The target was a BTB domain-containing protein from Euteleostomi, possibly a single domain of it: PASHASREIVELNVGGQVYVTRRCTVVSVRDSLLWRMFSQQQPSELPRDSKGRFFLDRDGFLFRYILDYLRDLQLVLPEHFPERSRLQREAEYFQLPDLARPVKLDQGLHSEHVRLM

The starting binder was a nanobody of 126 residues: QVQLVESGGGLVQAGDSLRLSCAASGRLLFLYTIAWFRQAPGKEREFVAAIRWFNGKTYYADSVRGRFTISKDNAKNTVNLRMNSLKSEDTAIYYCAAGNILLSRNYYDPNSYNYWGQGTQVTVSS

Structure prediction before any mutation:
């Protein structure tokens, strides 16, 4: 079987959107769904698409914000972001409680303007 | 591969309580929603209740809300359905089912579930 070093890059197919990132990003929040999936020693049991990518049947466009959060543990959203309740549901699904809280989602809408203060 | 074995069915009187148990075995059980469905003779399989193993979130059909409680026991790998205030219309074969949450499915749709137990009979007499 392949070593852990050979899996430093992870390919995810989320509802048809392909994301390529580091394993350390994917497991950055302990006890999240992704942490549990990719901390296992048996990745062969995880669903895959026809090209071998790990498959999640979720909204791929909203996953952009999930993954961005995992990279920096901060959320930055466009000023007019009408998908807050949907993103909250995705954050809950992935078991990212800090991201799922309404206060954090509201802070994400403001963070673009005050992030560097 | 997930295997499911139901137990706890039987004959009871209207108003009684009954506890069904679903013993789950297999790898990566945390990735599954475990649900109870029921089927009365001549009727379609009907959603009863579900629990998402990973975070414990529960779902109930309107017909059983407030009377039935679904719960899980991580130590025993079991999912239980506590059925209170049973009525004659609750008479059915009760099936335990498991569906992988990564494959995103409606919890109430039996087609979202890939693994099924053999069922346990619940009969409620008046």
């Amino acid at each position: 079987p392949a070593s852990h070093a050979s899996r430093e890059i992870v390919e995810l197919n989320v509802g048809g959107q392909v994301y390529v990132t580091r394993r350390c990003t994917v497991v950055s929040v302990r006890d999240s769904l992704l942490w549990r999936m990719f901390s296992q020693q048996q990745p062969s049991e995880l669903p895959r698409d026809s090209k071998g990518r790990f498959f999640l049947d979720r909204d791929g466009f909203l996953f952009r914000y999930i993954l961005d959060y995992l990279r920096d543990l901060q959320l930055v959203l466009p000023e007019h972001f009408p998908e807050r309740s949907r993103l909250q549901r995705e954050a809950e699904y992935f078991q990212l409680p800090d991201l799922a809280r309404p206060v954090k989602l509201d802070q994400g809408l403001h963070s673009e303007h005050v992030r560097l203060m | 591969q997930v295997q499911l074995v139901e137990s706890g069915g039987g004959l009871v009187q209207a108003g009684d309580s009954l506890r069904l148990s679903c013993a789950a075995s297999g790898r990566l059980l945390f990735l599954y929603t475990i649900a109870w469905f029921r089927q009365a003779p001549g009727k379609e399989r009907e959603f009863v209740a579900a629990i998402r193993w990973f975070n414990g979130k529960t779902y109930y059909a309107d017909s059983v809300r407030g009377r039935f409680t679904i719960s899980k026991d991580n130590a025993k790998n079991t999912v239980n359905l506590r059925m209170n205030s049973l009525k004659s219309e609750d008479t059915a074969i009760y099936y335990c089912a498991a569906g992988n949450i990564l494959l995103s499915r409606n919890y109430y749709d039996p087609n979202s579930y890939n693994y099924w137990g053999q069922g346990t009979q619940v009969t409620v007499s008046s």

The site combined helical residues (L33, R36, M37, Y93), strand residues (F55, L56) and loop residues (including E45, P47, D57, Q95), a greasy patch with polar edges. The nanobody met it with all three binding loops, CDR1, CDR2 and CDR3. Numbering runs sequentially along each chain, not by an antibody convention. Every structure and change in binding described here was computed, and none was measured.

Round 1 made R27H in CDR1, with I101V and L103R in CDR3. R27 had hydrogen-bonded to target Q42 and rested on E45. I101 had lain against target L33 and Y93, bonding to the latter through its backbone, and L103 had covered target P47 and F55. The variant ranked far lower than the start. It had no reliable placement, so its contacts could not be read, but a charge facing proline and phenylalanine was a plausible liability.

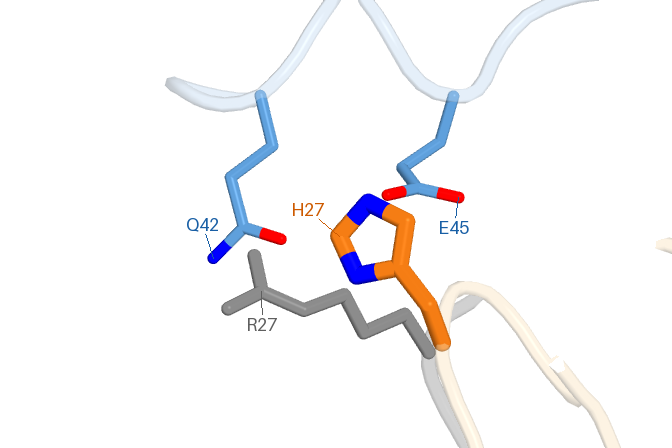
R27H overlaid on the earlier pose near target Q42 and E45, with the old side chain gray, the new one orange and target residues blue. Only one of the repeated predictions is pictured each time, with dashes for its possible hydrogen bonds; the text goes by what most predictions agree on, which may be fewer bonds.

Round 2 combined F30Y, F54L and S104I. F30 in CDR1 and F54 in CDR2 had both pressed on target L33 and R36, with F30 also reaching M37 and F54 reaching S32 and Q95. S104 in CDR3 had only grazed target D57. The set was predicted to destabilize the complex greatly, and the pose was uncertain. Adding a hydroxyl to one ring and removing the other may have spoiled the fit around target L33.

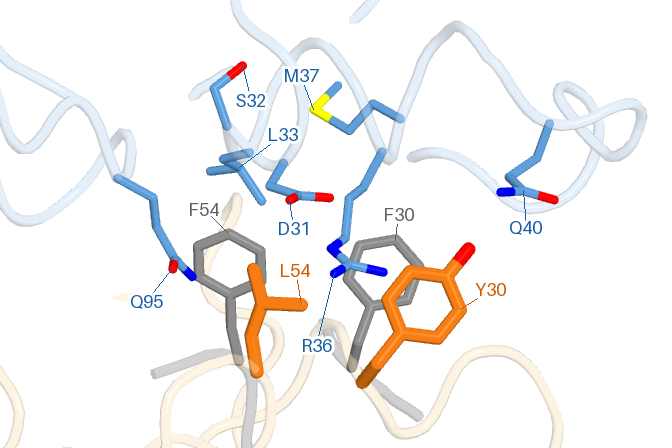
F54L and F30Y beside target L33, R36, M37 and Q95.

Round 3 paired L102T with S104Y. L102 in CDR3 had touched target M37, P47 and L56 and made a main-chain hydrogen bond with D57, the residue S104 brushed. This variant ranked lower than the running best, still the start, and gave no trustworthy pose. Threonine branches right beside the backbone, which could have disturbed that bond, although the bulky tyrosine was equally suspect.

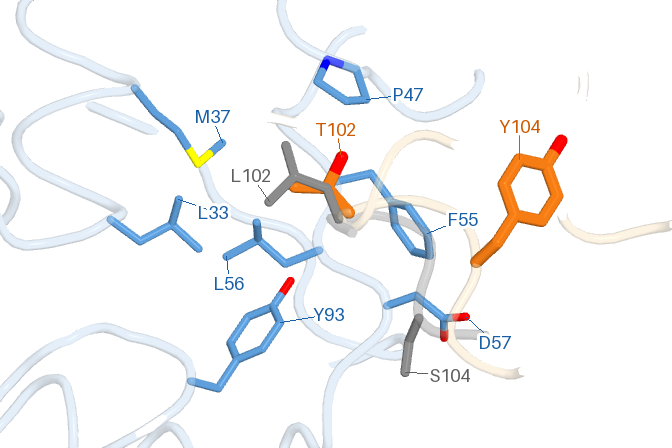
L102T and S104Y near target M37, P47, L56 and D57.

In round 4, I101P, L102R and S104Y altered the stretch whose backbone had bonded to target Y93 and D57. A large destabilization was predicted, with no settled binding geometry. Proline lacks an amide hydrogen and restricts the backbone, so it may have bent this stretch out of register.

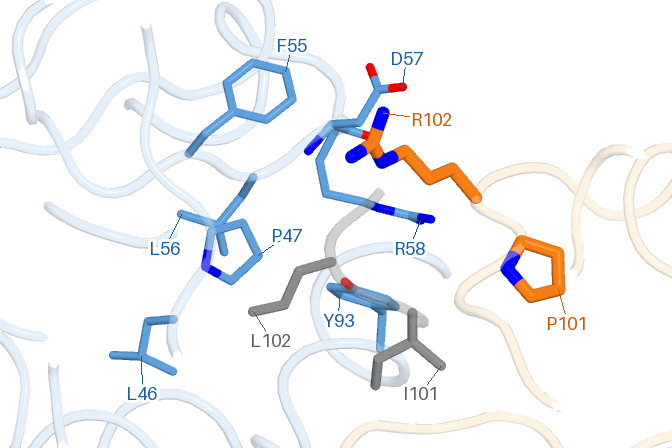
L102R and I101P overlaid on the earlier pose near target P47, L56, D57 and Y93.

Round 5 tried R27Y and L103R, replacing the arginine beside target Q42 and E45 and the leucine over target P47 and F55. The pair ranked far lower and could not be placed with confidence. Probably it hurt to remove a positive charge near a glutamate, to introduce one over a nonpolar surface, or both.

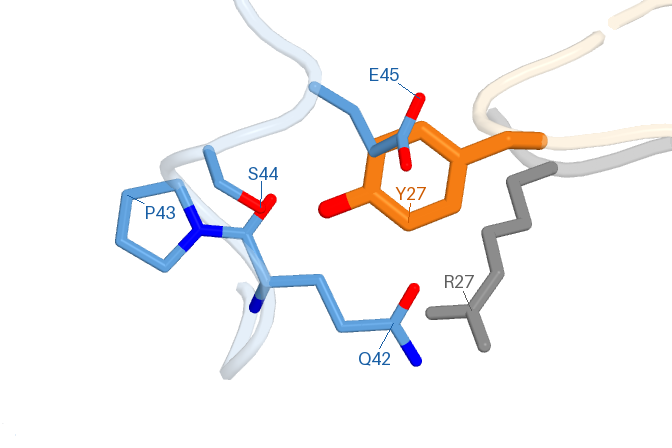
R27Y overlaid on the earlier pose near target Q42 and E45.

Round 6 made L28R in CDR1 and N100L in CDR3. L28 had leaned on target E45, and N100 had just reached target P47. The prediction was a much less stable complex, with an unresolved pose. Arginine near glutamate and leucine near proline both looked sensible chemically, and the contacts did not explain the result.

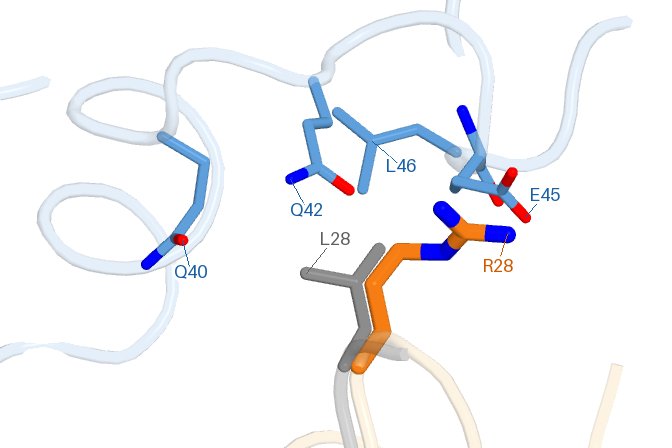
L28R overlaid on the earlier pose near target Q40, Q42 and E45.

Round 7 brought I101N and L103I, at the residues that had covered target L33 and Y93, and P47 and F55, respectively. The ranking fell far below the running best, and no dependable pose emerged. Asparagine gave up nonpolar surface and isoleucine moved a branch toward the backbone, either of which might have loosened the packing.

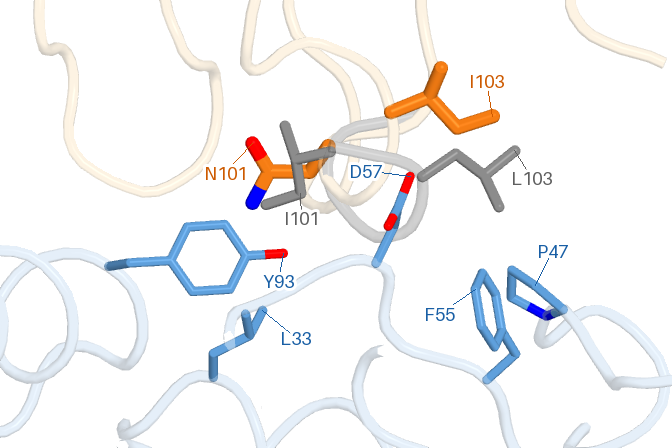
L103I and I101N overlaid on the earlier pose near target L33, P47, F55 and Y93.

Round 8 combined L28D, the CDR2 substitution R52K, and S104R. L28 had sat against target E45, while R52 and S104 had skimmed target Y93 and D57, respectively. Together they were predicted to destabilize the complex severely. The placement was unreliable, but repulsion between the new aspartate and target E45 was one possible cause.

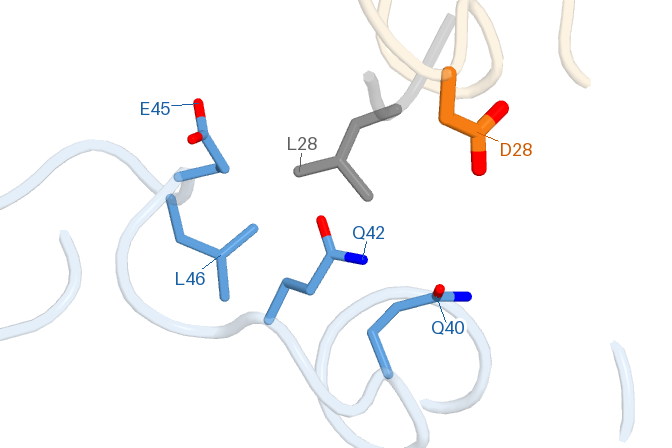
L28D overlaid on the earlier pose near target Q40, Q42 and E45.

Round 9 made N55S, L102V and S104R. The binder's N55, in CDR2, had lightly touched target E92 and Q95, while L102 had paired with the backbone of target D57 and S104 had lain at its edge. The variant ranked far lower, without a credible pose. Like threonine, valine branches near the main chain, and arginine may have been too large for position 104.

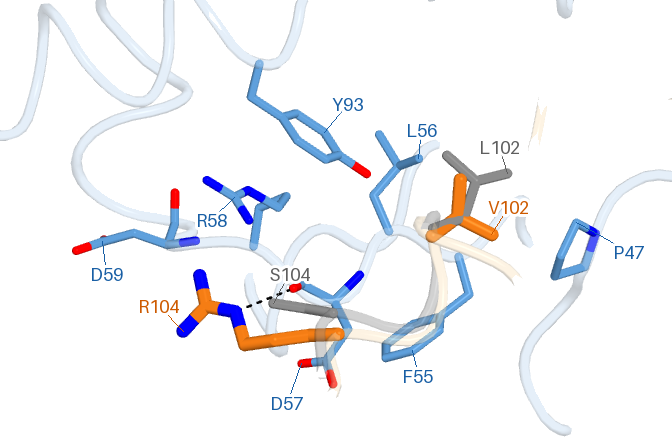
L102V and S104R near target P47, L56, D57 and R58.

In round 10 the substitutions were L28G, N55Y and L103R. The old residues had met target E45, the fringe of E92 and Q95, and the P47 and F55 surface, respectively. Predicted stability dropped sharply, and the pose was doubtful. L103R had now appeared in several much lower-ranking variants, which cast suspicion on it without isolating it.

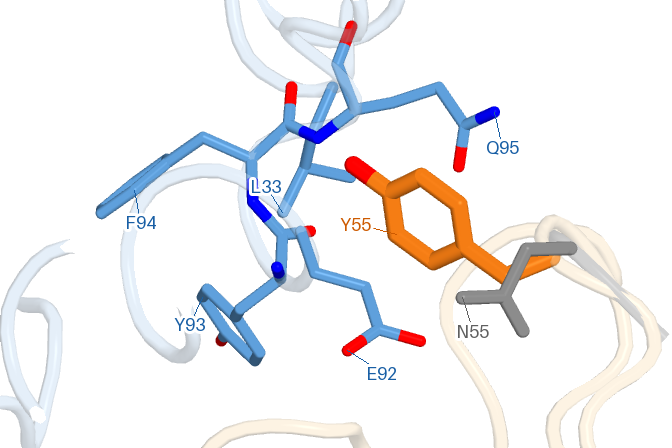
N55Y overlaid on the earlier pose near target E92, Y93 and Q95.

Round 11 tested K57R, L103Y and S104I. The binder's K57, in CDR2, had no lasting contact, whereas L103 had lain on target P47 and F55, and S104 near target D57. This design ranked far lower too, and its position on the target remained unclear. Two larger neighbors may have crowded CDR3.

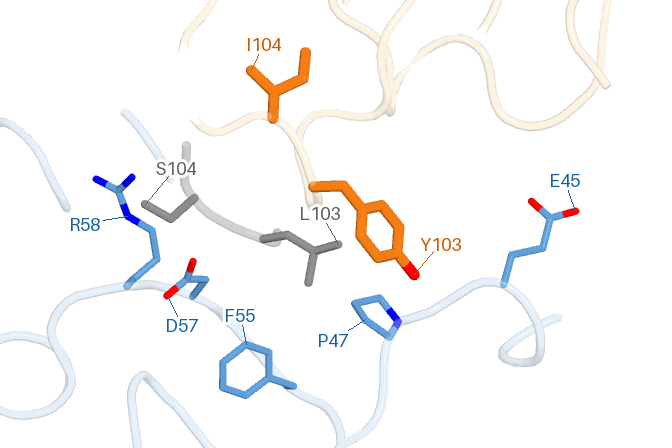
L103Y and S104I near target P47, F55 and D57.

Round 12 introduced R27Y, L28Y and L103N, changing the CDR1 pair on target E45 and the leucine on target P47 and F55. The complex was predicted to be strongly destabilized, with no firm pose. Adjacent rings may have fitted poorly by the glutamate, and asparagine would have offered the target's phenylalanine little nonpolar surface.

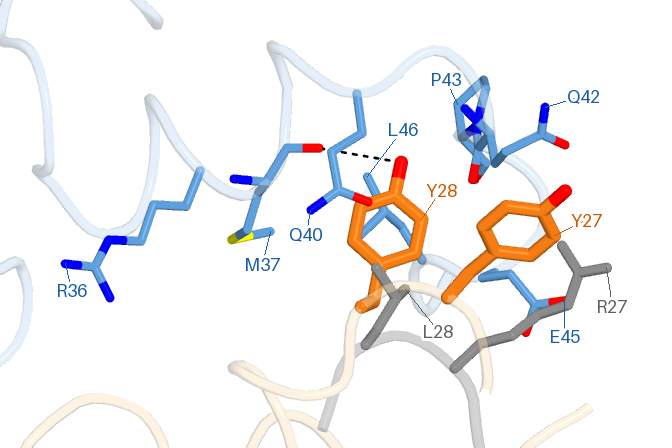
L28Y and R27Y near target Q40, Q42 and E45.

Round 13 made L28F, F30M and N55A. L28 had touched target E45, F30 had spanned target L33, R36 and M37, and N55 had been marginal, by target E92 and Q95. The variant ranked far below the start, and its pose could not be trusted. Flexible methionine may have been a poor substitute for a flat ring, though the other substitutions could have contributed.

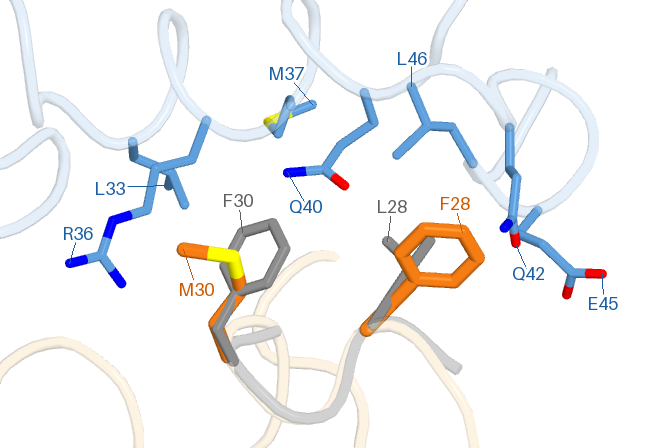
L28F and F30M overlaid on the earlier pose near target L33, R36, M37 and E45.

Round 14 paired F54Y with Y107F. F54 had rested on target S32, L33, R36 and Q95, and Y107 in CDR3 had made no persistent contact. The pair was predicted to stabilize the complex and became the running best. Y54 lay against target L33, Y93 and Q95 and hydrogen-bonded to the backbone of Y93, while F107 stayed clear of the target. The reseated ring was the likelier cause, although an indirect effect of Y107F could not be excluded.

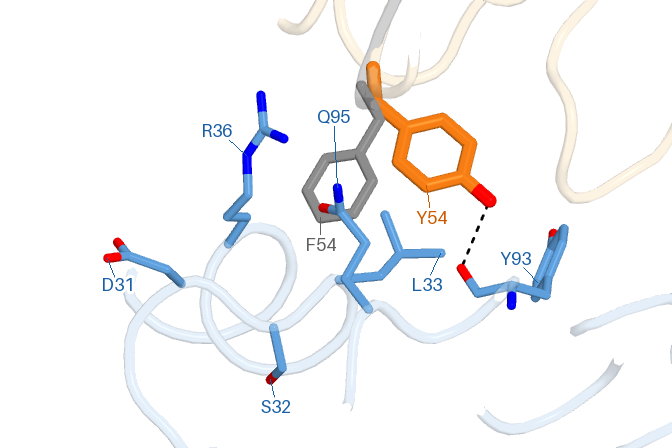
F54Y among target L33, R36, Y93 and Q95.

Round 15 applied Y54F, N100S and L102N to that design. Y54 had bonded to the backbone of target Y93, N100 had grazed target P47, and L102 had contacted target M37, P47, L56 and D57. The variant ranked higher and was carried forward whole.

F54 stayed on target L33, Y93 and Q95, now bonding to Q95 through its own backbone, so the hydroxyl seemed dispensable. S100 made no steady contact. N102 settled against target F55, L56 and D57 and hydrogen-bonded to the backbones of F55 and D57. S104 gained a bond to target D57, while I101 lost its hold on target Y93, and L103 on target P47. Asparagine's amide can both donate and accept hydrogen bonds, which suits an exposed strand edge and plausibly outweighed the lost packing.

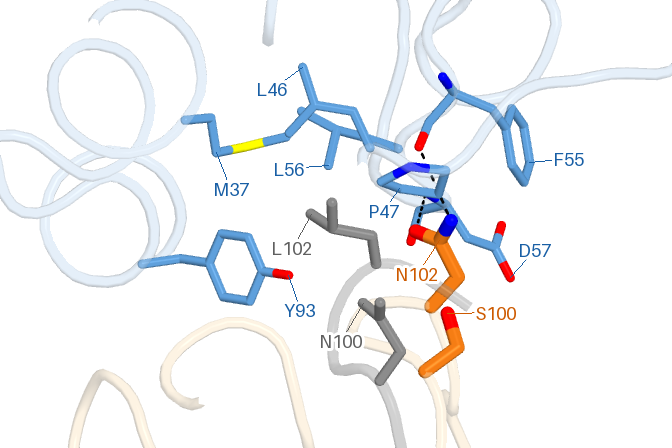
L102N and N100S near target P47, F55, L56 and D57.

Round 16 made L28A, N55D and S104G. In the running best, L28 had lain against target Q40 and E45, N55 had brushed target Q95, and S104 had hydrogen-bonded to target D57. The substitutions were predicted to stabilize the complex and were kept. A28 still touched target E45, D55 still brushed Q95, and G104 had no regular contact. The binder's L31 gained contact with target E45, but R27 lost a salt bridge to it. Smaller side chains may have let the loops settle, though the contacts did not clearly explain the gain.

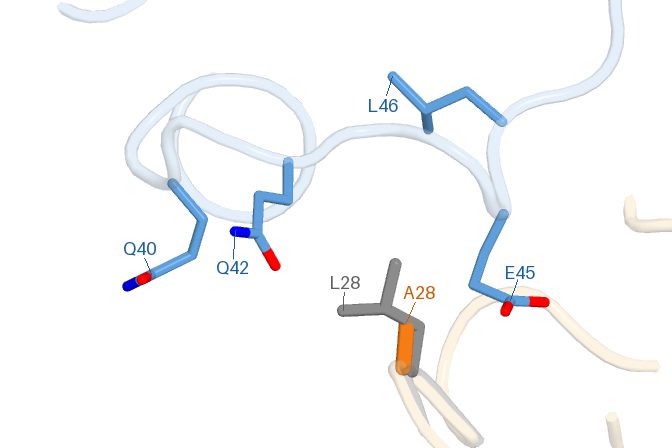
L28A near target Q40, Q42, E45 and L46.

The round 16 design was the overall best, ranking far higher than the start with a confidently predicted interface. It carried L28A, N55D, N100S, L102N, S104G and Y107F: QVQLVESGGGLVQAGDSLRLSCAASGRALFLYTIAWFRQAPGKEREFVAAIRWFDGKTYYADSVRGRFTISKDNAKNTVNLRMNSLKSEDTAIYYCAAGSINLGRNFYDPNSYNYWGQGTQVTVSS

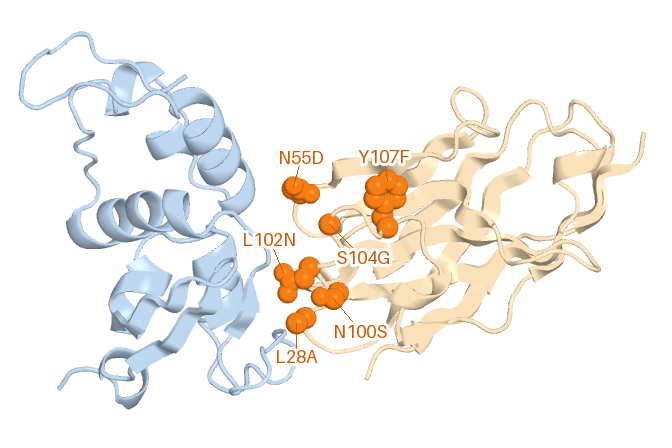
The whole final complex, with the target pale blue, the binder pale orange and side chains that differ from the start as orange spheres.

The predictions favored a binder that covered this target's greasy patch and hydrogen-bonded along its edges. That meant phenylalanine at 30 on target L33, R36 and M37, an aromatic ring at 54 on target L33, Y93 and Q95, and isoleucine at 101 on target L33 and P47. Asparagine at 102 suited the backbone of target F55 and D57. Around target E45, the favored CDR1 had R27, a small alanine at 28, L31 (also on target M37 and L46) and a hydrogen bond from Y32. The binder's R52 rested on target Y93 but lay close to target R58, a possible repulsion left unresolved.

The predictions disfavored variants with large side chains at 104, with threonine, valine or arginine at 102, or with rings, charges or glycine at 28. Every variant replacing R27, F30, I101 or L103 also ranked lower. Because substitutions always came in groups, these preferences were inferred from combinations, and none was established for a single residue.